Scientist: A lone phenylalanine sits among the leucines, alanines and charged residues of this largely helical site on an FCD domain-containing protein.

The target sequence is: MTADLRRSLLELHRLLLDHQRRQVERISGRMSAAELLQAATEDLRFSWITELFGPIAALDAAHHDGDEAAAERATEQLRALLLEPDPEGGFGRRYLQVLQEEPAVVLVHRDVTAALR

The starting minibinder is: SLGVFSYLKQDVNIYVETDALPEGNLSPESLAELEKIVAKAHADTDDVKARSPGLTAAEVAAELAAIKKEFLAKLKKLLEDNEAERKRRAQ

Structure prediction before any mutation:
């Protein structure tokens, strides 16, 4: 279960990065892998995706430490972001837009949210 | 707390595992270098953890931030070098 959830969360994160990269590329031209790495860490246009990355890393760390309380806290953060995205929040507003535009994201979203329940 | 050290290690691992770093596009030399920079970030984190009883929380945070910054800089350079190599081979 945890390994399947981890894979699905990382796939979701990848798909969101791909979506945002395509939006930027439509305006600014092709992004190299190095440019995408820098944008994912420093570019405000990608900052909303960082809100998902943090809890994923925290869940991973909690599992490696055997820290069940930390794992539950990270899981609750992921549930808050993904089960009931806030349409006026930084992450939730854009995530809900992506769900309307990207069938691949919808499929992974369903896998992730089923595992989070 | 001890959780911050594990967080940095998994934070670093996730950068390697995302599609921002497409595994199939790295040469064997680039993959070997990637393993080295990850191992160094992990080893440096373990060093801070071992020294942490003698450090303040602010000093621990600063050292961990420096480790992540160095890792990202090396990763960026690795991706640039790999892209340059791919372009030379395509000529």
């Amino acid at each position: 279960m945890t390994a399947d959830l981890r894979r699905s969360l990382l796939e979701l994160h990848r798909l969101l990065l791909d979506h945002q990269r395509r939006q930027v590329e439509r305006i600014s031209g092709r992004m190299s892998a190095a440019e995408l790495l820098q944008a994912a860490t420093e570019d405000l246009r990608f900052s909303w995706i960082t809100e998902l990355f943090g809890p994923i890393a925290a869940l991973d760390a909690a599992h490696h430490d055997g820290d069940e309380a930390a794992a539950e806290r990270a899981t609750e953060q992921l549930r808050a972001l993904l089960l009931e995205p806030d349409p006026e929040g930084g992450f939730g507003r854009r995530y809900l837009q992506v769900l309307q535009e990207e069938p691949a994201v919808v499929l992974v979203h369903r896998d992730v949210t089923a595992a989070l329940r | 707390s001890l959780g911050v050290f594990s967080y940095l290690k998994q934070d670093v691992n996730i950068y390697v595992e995302t599609d921002a770093l497409p595994e199939g596009n790295l040469s064997p030399e680039s993959l070997a270098e990637l393993e080295k920079i990850v191992a160094k970030a992990h080893a440096d984190t373990d060093d801070v953890k071992a020294r942490s009883p003698g450090l303040t929380a602010a000093e621990v945070a600063a050292e961990l931030a420096a480790i992540k910054k160095e890792f990202l800089a090396k990763l960026k350079k690795l991706l640039e070098d790999n892209e340059a190599e791919r372009k030379r081979r395509a000529q």

How do they fit together?

Colleague: The binder's first helix lies against target Phe53 and its neighbours, while its third helix meets the region around target Leu37. All structures and outcomes here are computed, so experiments might tell a different story. Each candidate makes one binder mutation in the baseline, the best design so far.

Scientist: What happens with leucine 79 to glutamine?

Colleague: It is predicted to destabilize the complex greatly. Leu79, in the binder's third helix, rests against target Ala33, Ala34 and Leu37. A polar amide probably suits that nonpolar patch poorly, though this candidate cannot be placed reliably on the target.

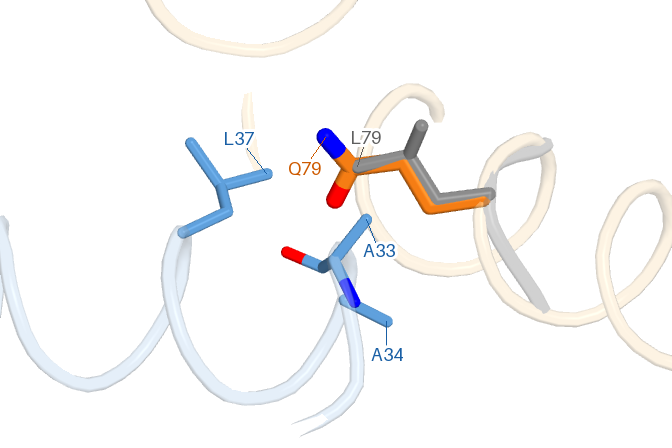
Leucine 79 to glutamine, overlaid on the earlier pose, with the old side chain gray, the new one orange and target Ala33, Ala34 and Leu37 blue. In every panel, a dashed line is a polar contact in that particular model; the description keeps to bonds found in a majority of the models.

Scientist: And glutamate 23 to tyrosine, in a loop?

Colleague: The predicted effect is positive, and this becomes the baseline. Glutamate has no steady partner, while tyrosine just grazes target Ala33 and Leu37. Replacing a charge near nonpolar surface may help, but such light contact explains little.

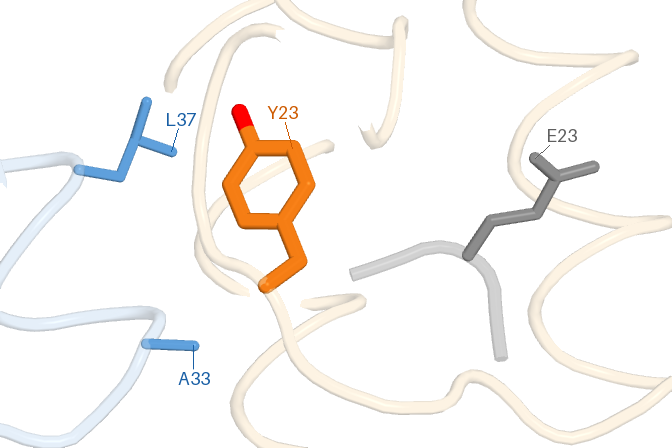
Glutamate 23 to tyrosine near target Ala33 and Leu37, with the old binder overlaid on the new pose.

Scientist: What about glutamate 80 to isoleucine, in the third helix?

Colleague: The predicted effect is neutral, so glutamate stays. Either side chain touches target Ala34, while binder Lys76 loses contact with target Gln38 in this candidate.

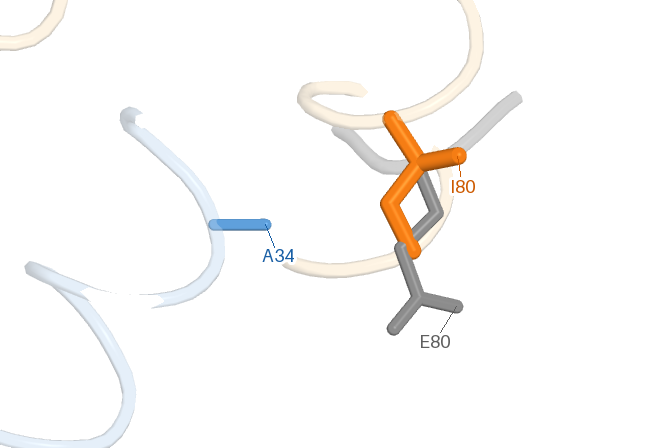
Glutamate 80 to isoleucine beside target Ala34.

Scientist: In the first helix, how does glutamine 10 to arginine fare?

Colleague: It is predicted to destabilize the complex. Arginine keeps glutamine's contacts with target Asp60 and Ala61 and forms a salt bridge to that aspartate, but approaches the positive target Arg6. Binder Ile14 also loses target Ile56. These costs may outweigh the bridge.

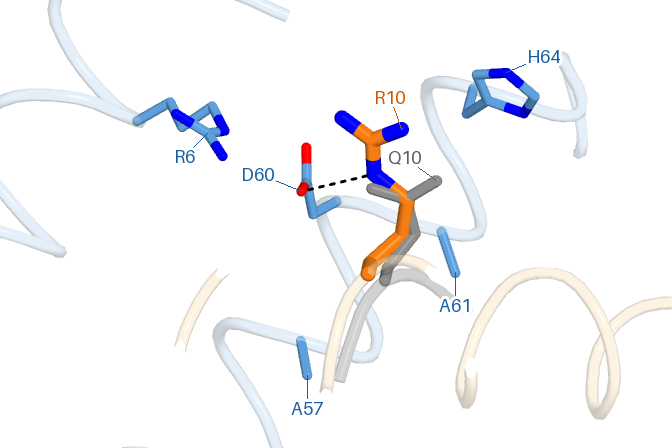
Glutamine 10 to arginine among target Arg6, Asp60 and Ala61.

Scientist: And its neighbour, aspartate 11 to glutamine?

Colleague: That mutation is predicted to stabilize the complex and is carried forward. Both residues lie against target Phe53. A neutral amide is probably easier to shield from water beside that ring than a charged carboxylate.

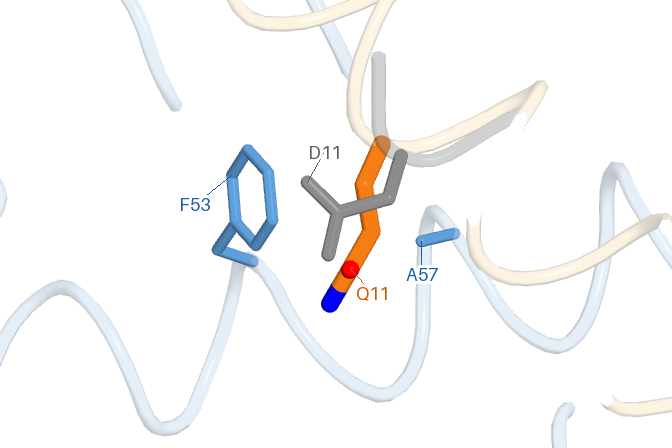
Aspartate 11 to glutamine beside target Phe53 and Ala57.

Scientist: What does leucine 79 to glycine do?

Colleague: Its predicted effect is strongly negative. Leucine's cover over target Ala33, Ala34 and Leu37 shrinks to a faint touch on Ala34. Glycine has no side chain to fill the space, and its flexibility may also weaken the helix.

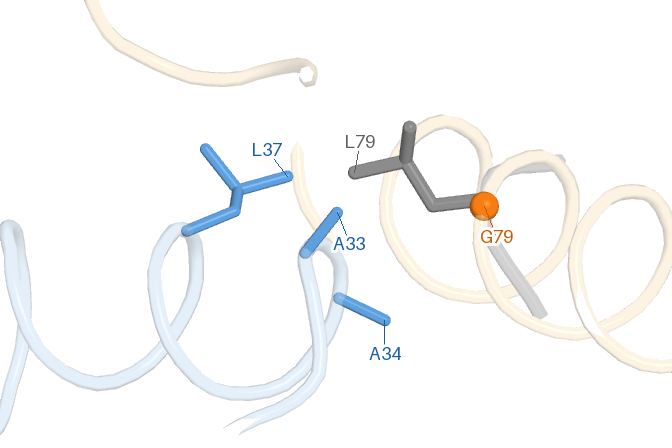
Leucine 79 to glycine opposite target Ala33, Ala34 and Leu37.

Scientist: How about glutamate 17 to lysine, in the first helix?

Colleague: This is predicted to destabilize the complex severely. A salt bridge with target Arg6 gives way to neighbouring positive charges, which presumably repel. Binder Ile14 also parts from target Ile56, and binder Pro22 from target Arg14.

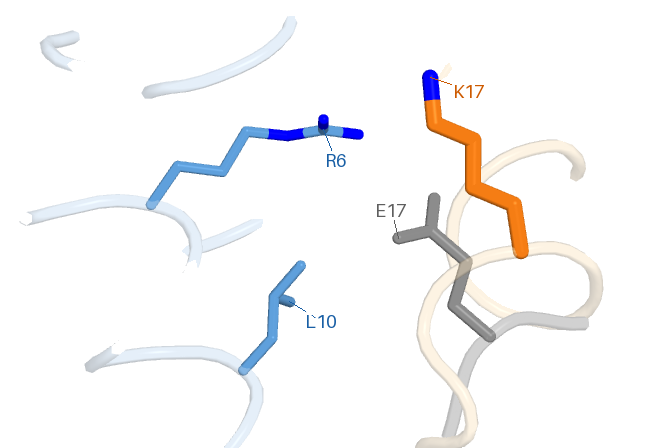
Glutamate 17 to lysine near target Arg6 and Leu10.

Scientist: And glutamate 80 to glutamine?

Colleague: Predicted stability is about unchanged, and the baseline stands. Contact with target Ala34 persists, and binder Lys76 again loses target Gln38. The charge at binder position 80 seems to matter little.

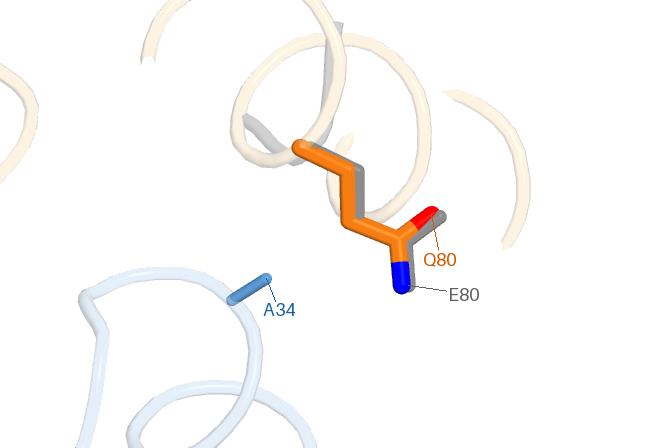
Glutamate 80 to glutamine beside target Ala34.

Scientist: What follows from serine 6 to tyrosine, early in the first helix?

Colleague: A large negative effect is predicted. Serine touches target Ala61 and hydrogen-bonds to target Asp65. Tyrosine keeps the alanine contact and reaches target His64, but loses the bond, probably because its hydroxyl sits much farther from the backbone.

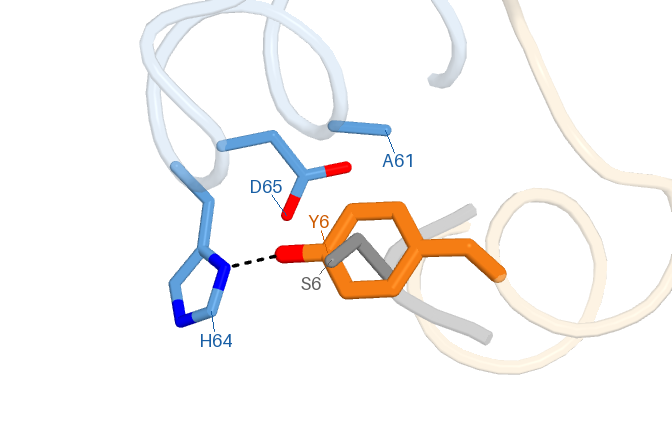
Serine 6 to tyrosine near target Ala61, His64 and Asp65.

Scientist: And glutamine 11 to tryptophan?

Colleague: The predicted effect is negative, so glutamine remains. Tryptophan retains target Phe53 and adds target Ala57, so the contacts alone don't explain the result. Its bulky ring may fit awkwardly.

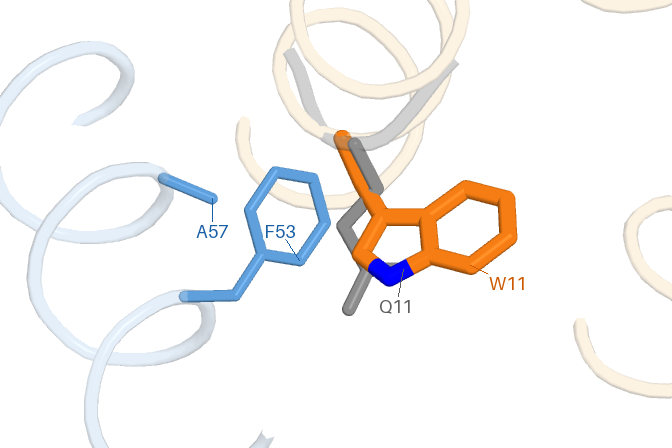
Glutamine 11 to tryptophan beside target Phe53 and Ala57.

Scientist: Farther along that helix, what about aspartate 19 to isoleucine?

Colleague: It is predicted to stabilize the complex, giving a new baseline. Aspartate touches only target Leu37, whereas isoleucine nestles among target Leu17, Leu36 and Leu37, plausibly a better hydrophobic match. Binder Thr18 also gains contact with target Arg14, and binder Tyr23 now hydrogen-bonds to target Arg14 and Asp18.

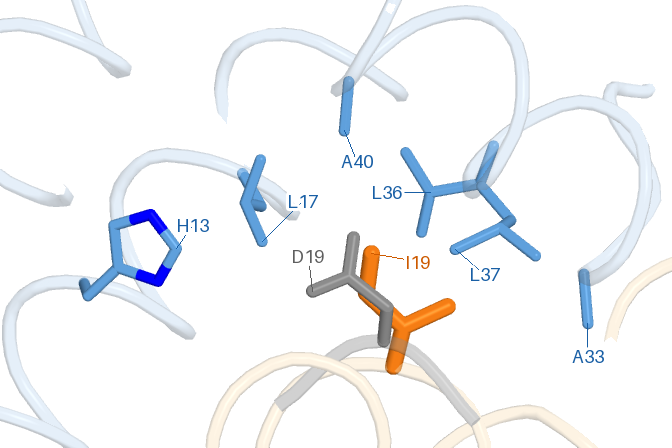
Aspartate 19 to isoleucine among target Leu17, Leu36 and Leu37.

Scientist: How does glutamine 10 to arginine fare on this baseline?

Colleague: Here the predicted effect is neutral, and glutamine is retained. Arginine trades glutamine's hydrogen bond to target His64 for a salt bridge with target Asp60, again close to target Arg6. Gains and costs may cancel. Binder Ile14 keeps target Ile56 this time, which could explain the milder outcome.

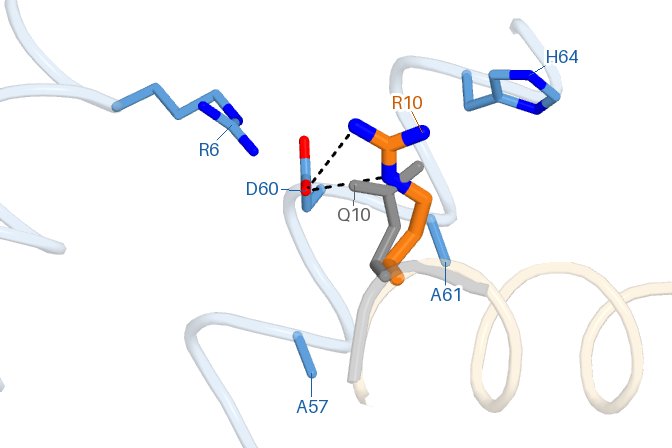
Glutamine 10 to arginine among target Arg6, Asp60 and His64.

Scientist: What about leucine 79 to tyrosine?

Colleague: The mutation is predicted to destabilize the complex sharply. Tyrosine still meets target Ala33, Ala34 and Leu37, but binder Tyr15 loses target Leu37, and binder Tyr23 loses its packing and hydrogen bond with target Arg14. The larger ring may push other parts of the interface apart.

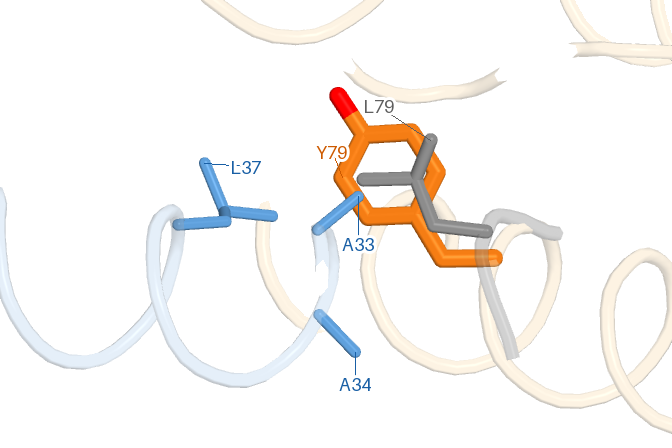
Leucine 79 to tyrosine opposite target Ala33, Ala34 and Leu37.

Scientist: And isoleucine 19 to methionine?

Colleague: That has a negative predicted effect. On the target, methionine keeps Leu17 and Leu37 but exchanges Leu36 for Ala40. Binder Tyr15 loses target Leu37, while target Arg14 loses its contact with binder Thr18 and its hydrogen bond to binder Tyr23. Shape seems to matter alongside hydrophobicity.

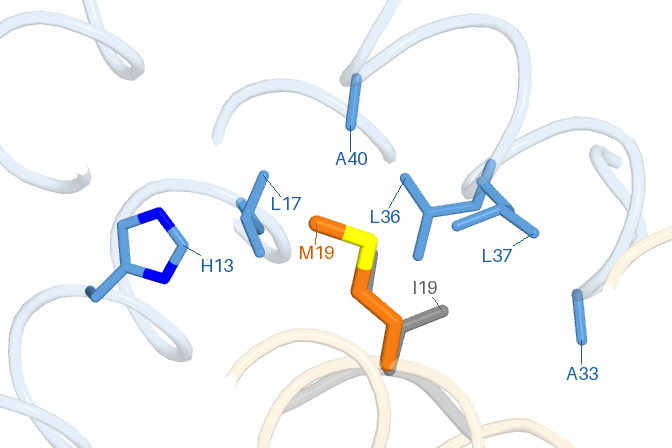
Isoleucine 19 to methionine among target Leu17, Leu36, Leu37 and Ala40.

Scientist: In the third helix, what does lysine 76 to arginine do?

Colleague: Essentially no change is predicted, so lysine stays. Both lie against target Gln38, and arginine adds a hydrogen bond to it. Competition from water may leave that bond worth little.

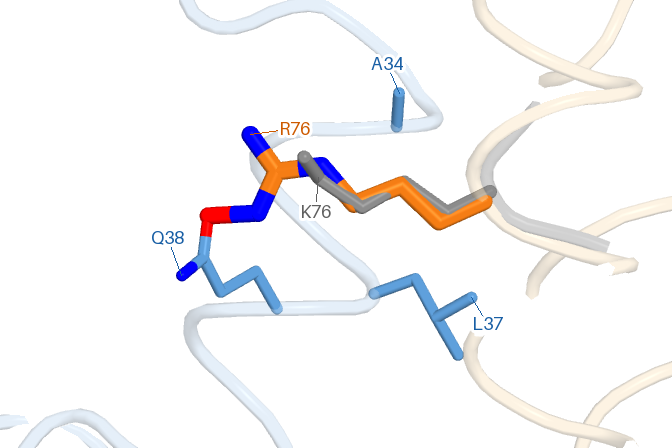
Lysine 76 to arginine near target Ala34, Leu37 and Gln38.

Scientist: How about threonine 18 to tyrosine, in the first helix?

Colleague: It is predicted to destabilize the complex. Threonine touches target Leu10 and Arg14, while tyrosine touches target Leu10 and His13. Binder Tyr23 gains target Arg21 and Ala33 but loses its hydrogen bond to target Arg14. Binder Pro22 also leaves that arginine, and binder Ile14 leaves target Ile56. The added bulk appears to disturb more than it contributes.

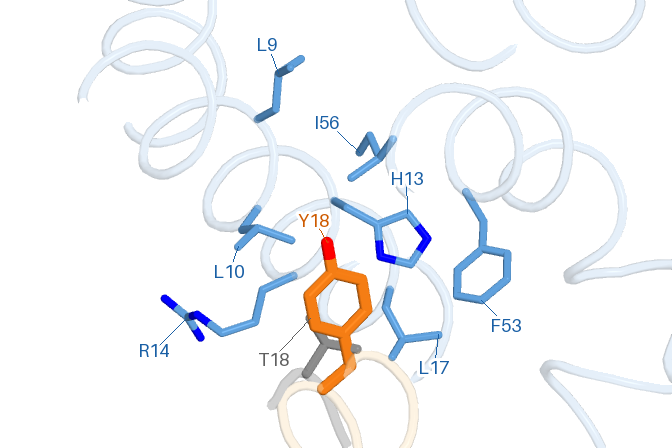
Threonine 18 to tyrosine near target Leu10, His13 and Arg14.

Scientist: And tyrosine 7 to glutamate, in the same helix?

Colleague: The predicted effect is neutral, and the baseline keeps tyrosine. Both residues rest on target Ala57 and Ala58, suggesting that this contact doesn't require a ring.

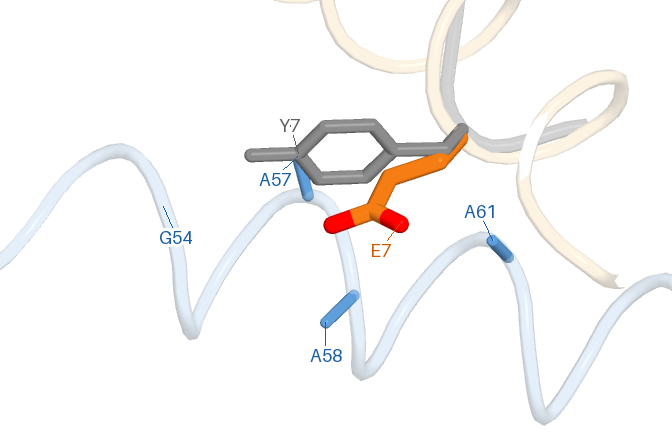
Tyrosine 7 to glutamate beside target Ala57 and Ala58.

Scientist: Which design is best overall?

Colleague: The one combining glutamate 23 to tyrosine, aspartate 11 to glutamine and aspartate 19 to isoleucine. Its complex is predicted to be far more stable than the starting one, and its interface is modelled with confidence.

Its sequence is: SLGVFSYLKQQVNIYVETIALPYGNLSPESLAELEKIVAKAHADTDDVKARSPGLTAAEVAAELAAIKKEFLAKLKKLLEDNEAERKRRAQ

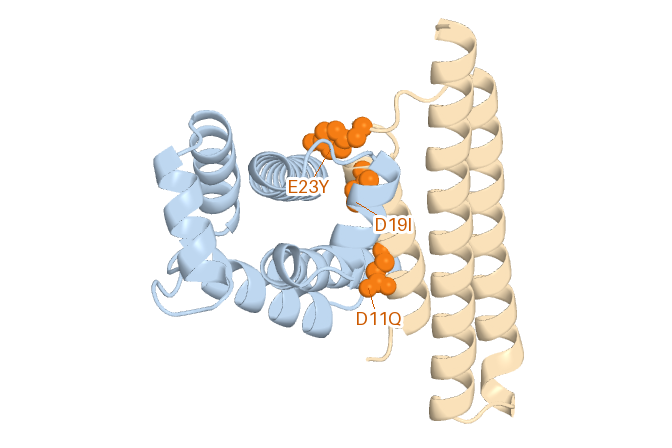
The final complex, with the target pale blue, the binder pale orange and the side chains that differ from the start as orange spheres.

Scientist: So what does this target want from a binder?

Colleague: The predictions favor branched hydrophobic side chains around target Leu37, supplied by binder Ile19 and Leu79. Beside target Phe53, they favor a neutral, moderately sized residue such as binder Gln11. Binder Ile14 and Tyr15 also cover that ring, though no candidate tests them.

The favored polar partners are binder Glu17 for target Arg6, the small binder Ser6 for target Asp65, and binder Tyr23 for target Arg14 and Asp18. Binder positions 7, 76 and 80 tolerate the substitutions tried, and arginine at 10 offers no advantage.

On the binder, the predictions argue against a positive charge at 17, acidic residues at 11, 19 and 23, methionine in place of Ile19, glutamine or glycine at 79, and large rings at 6, 11, 18 or 79.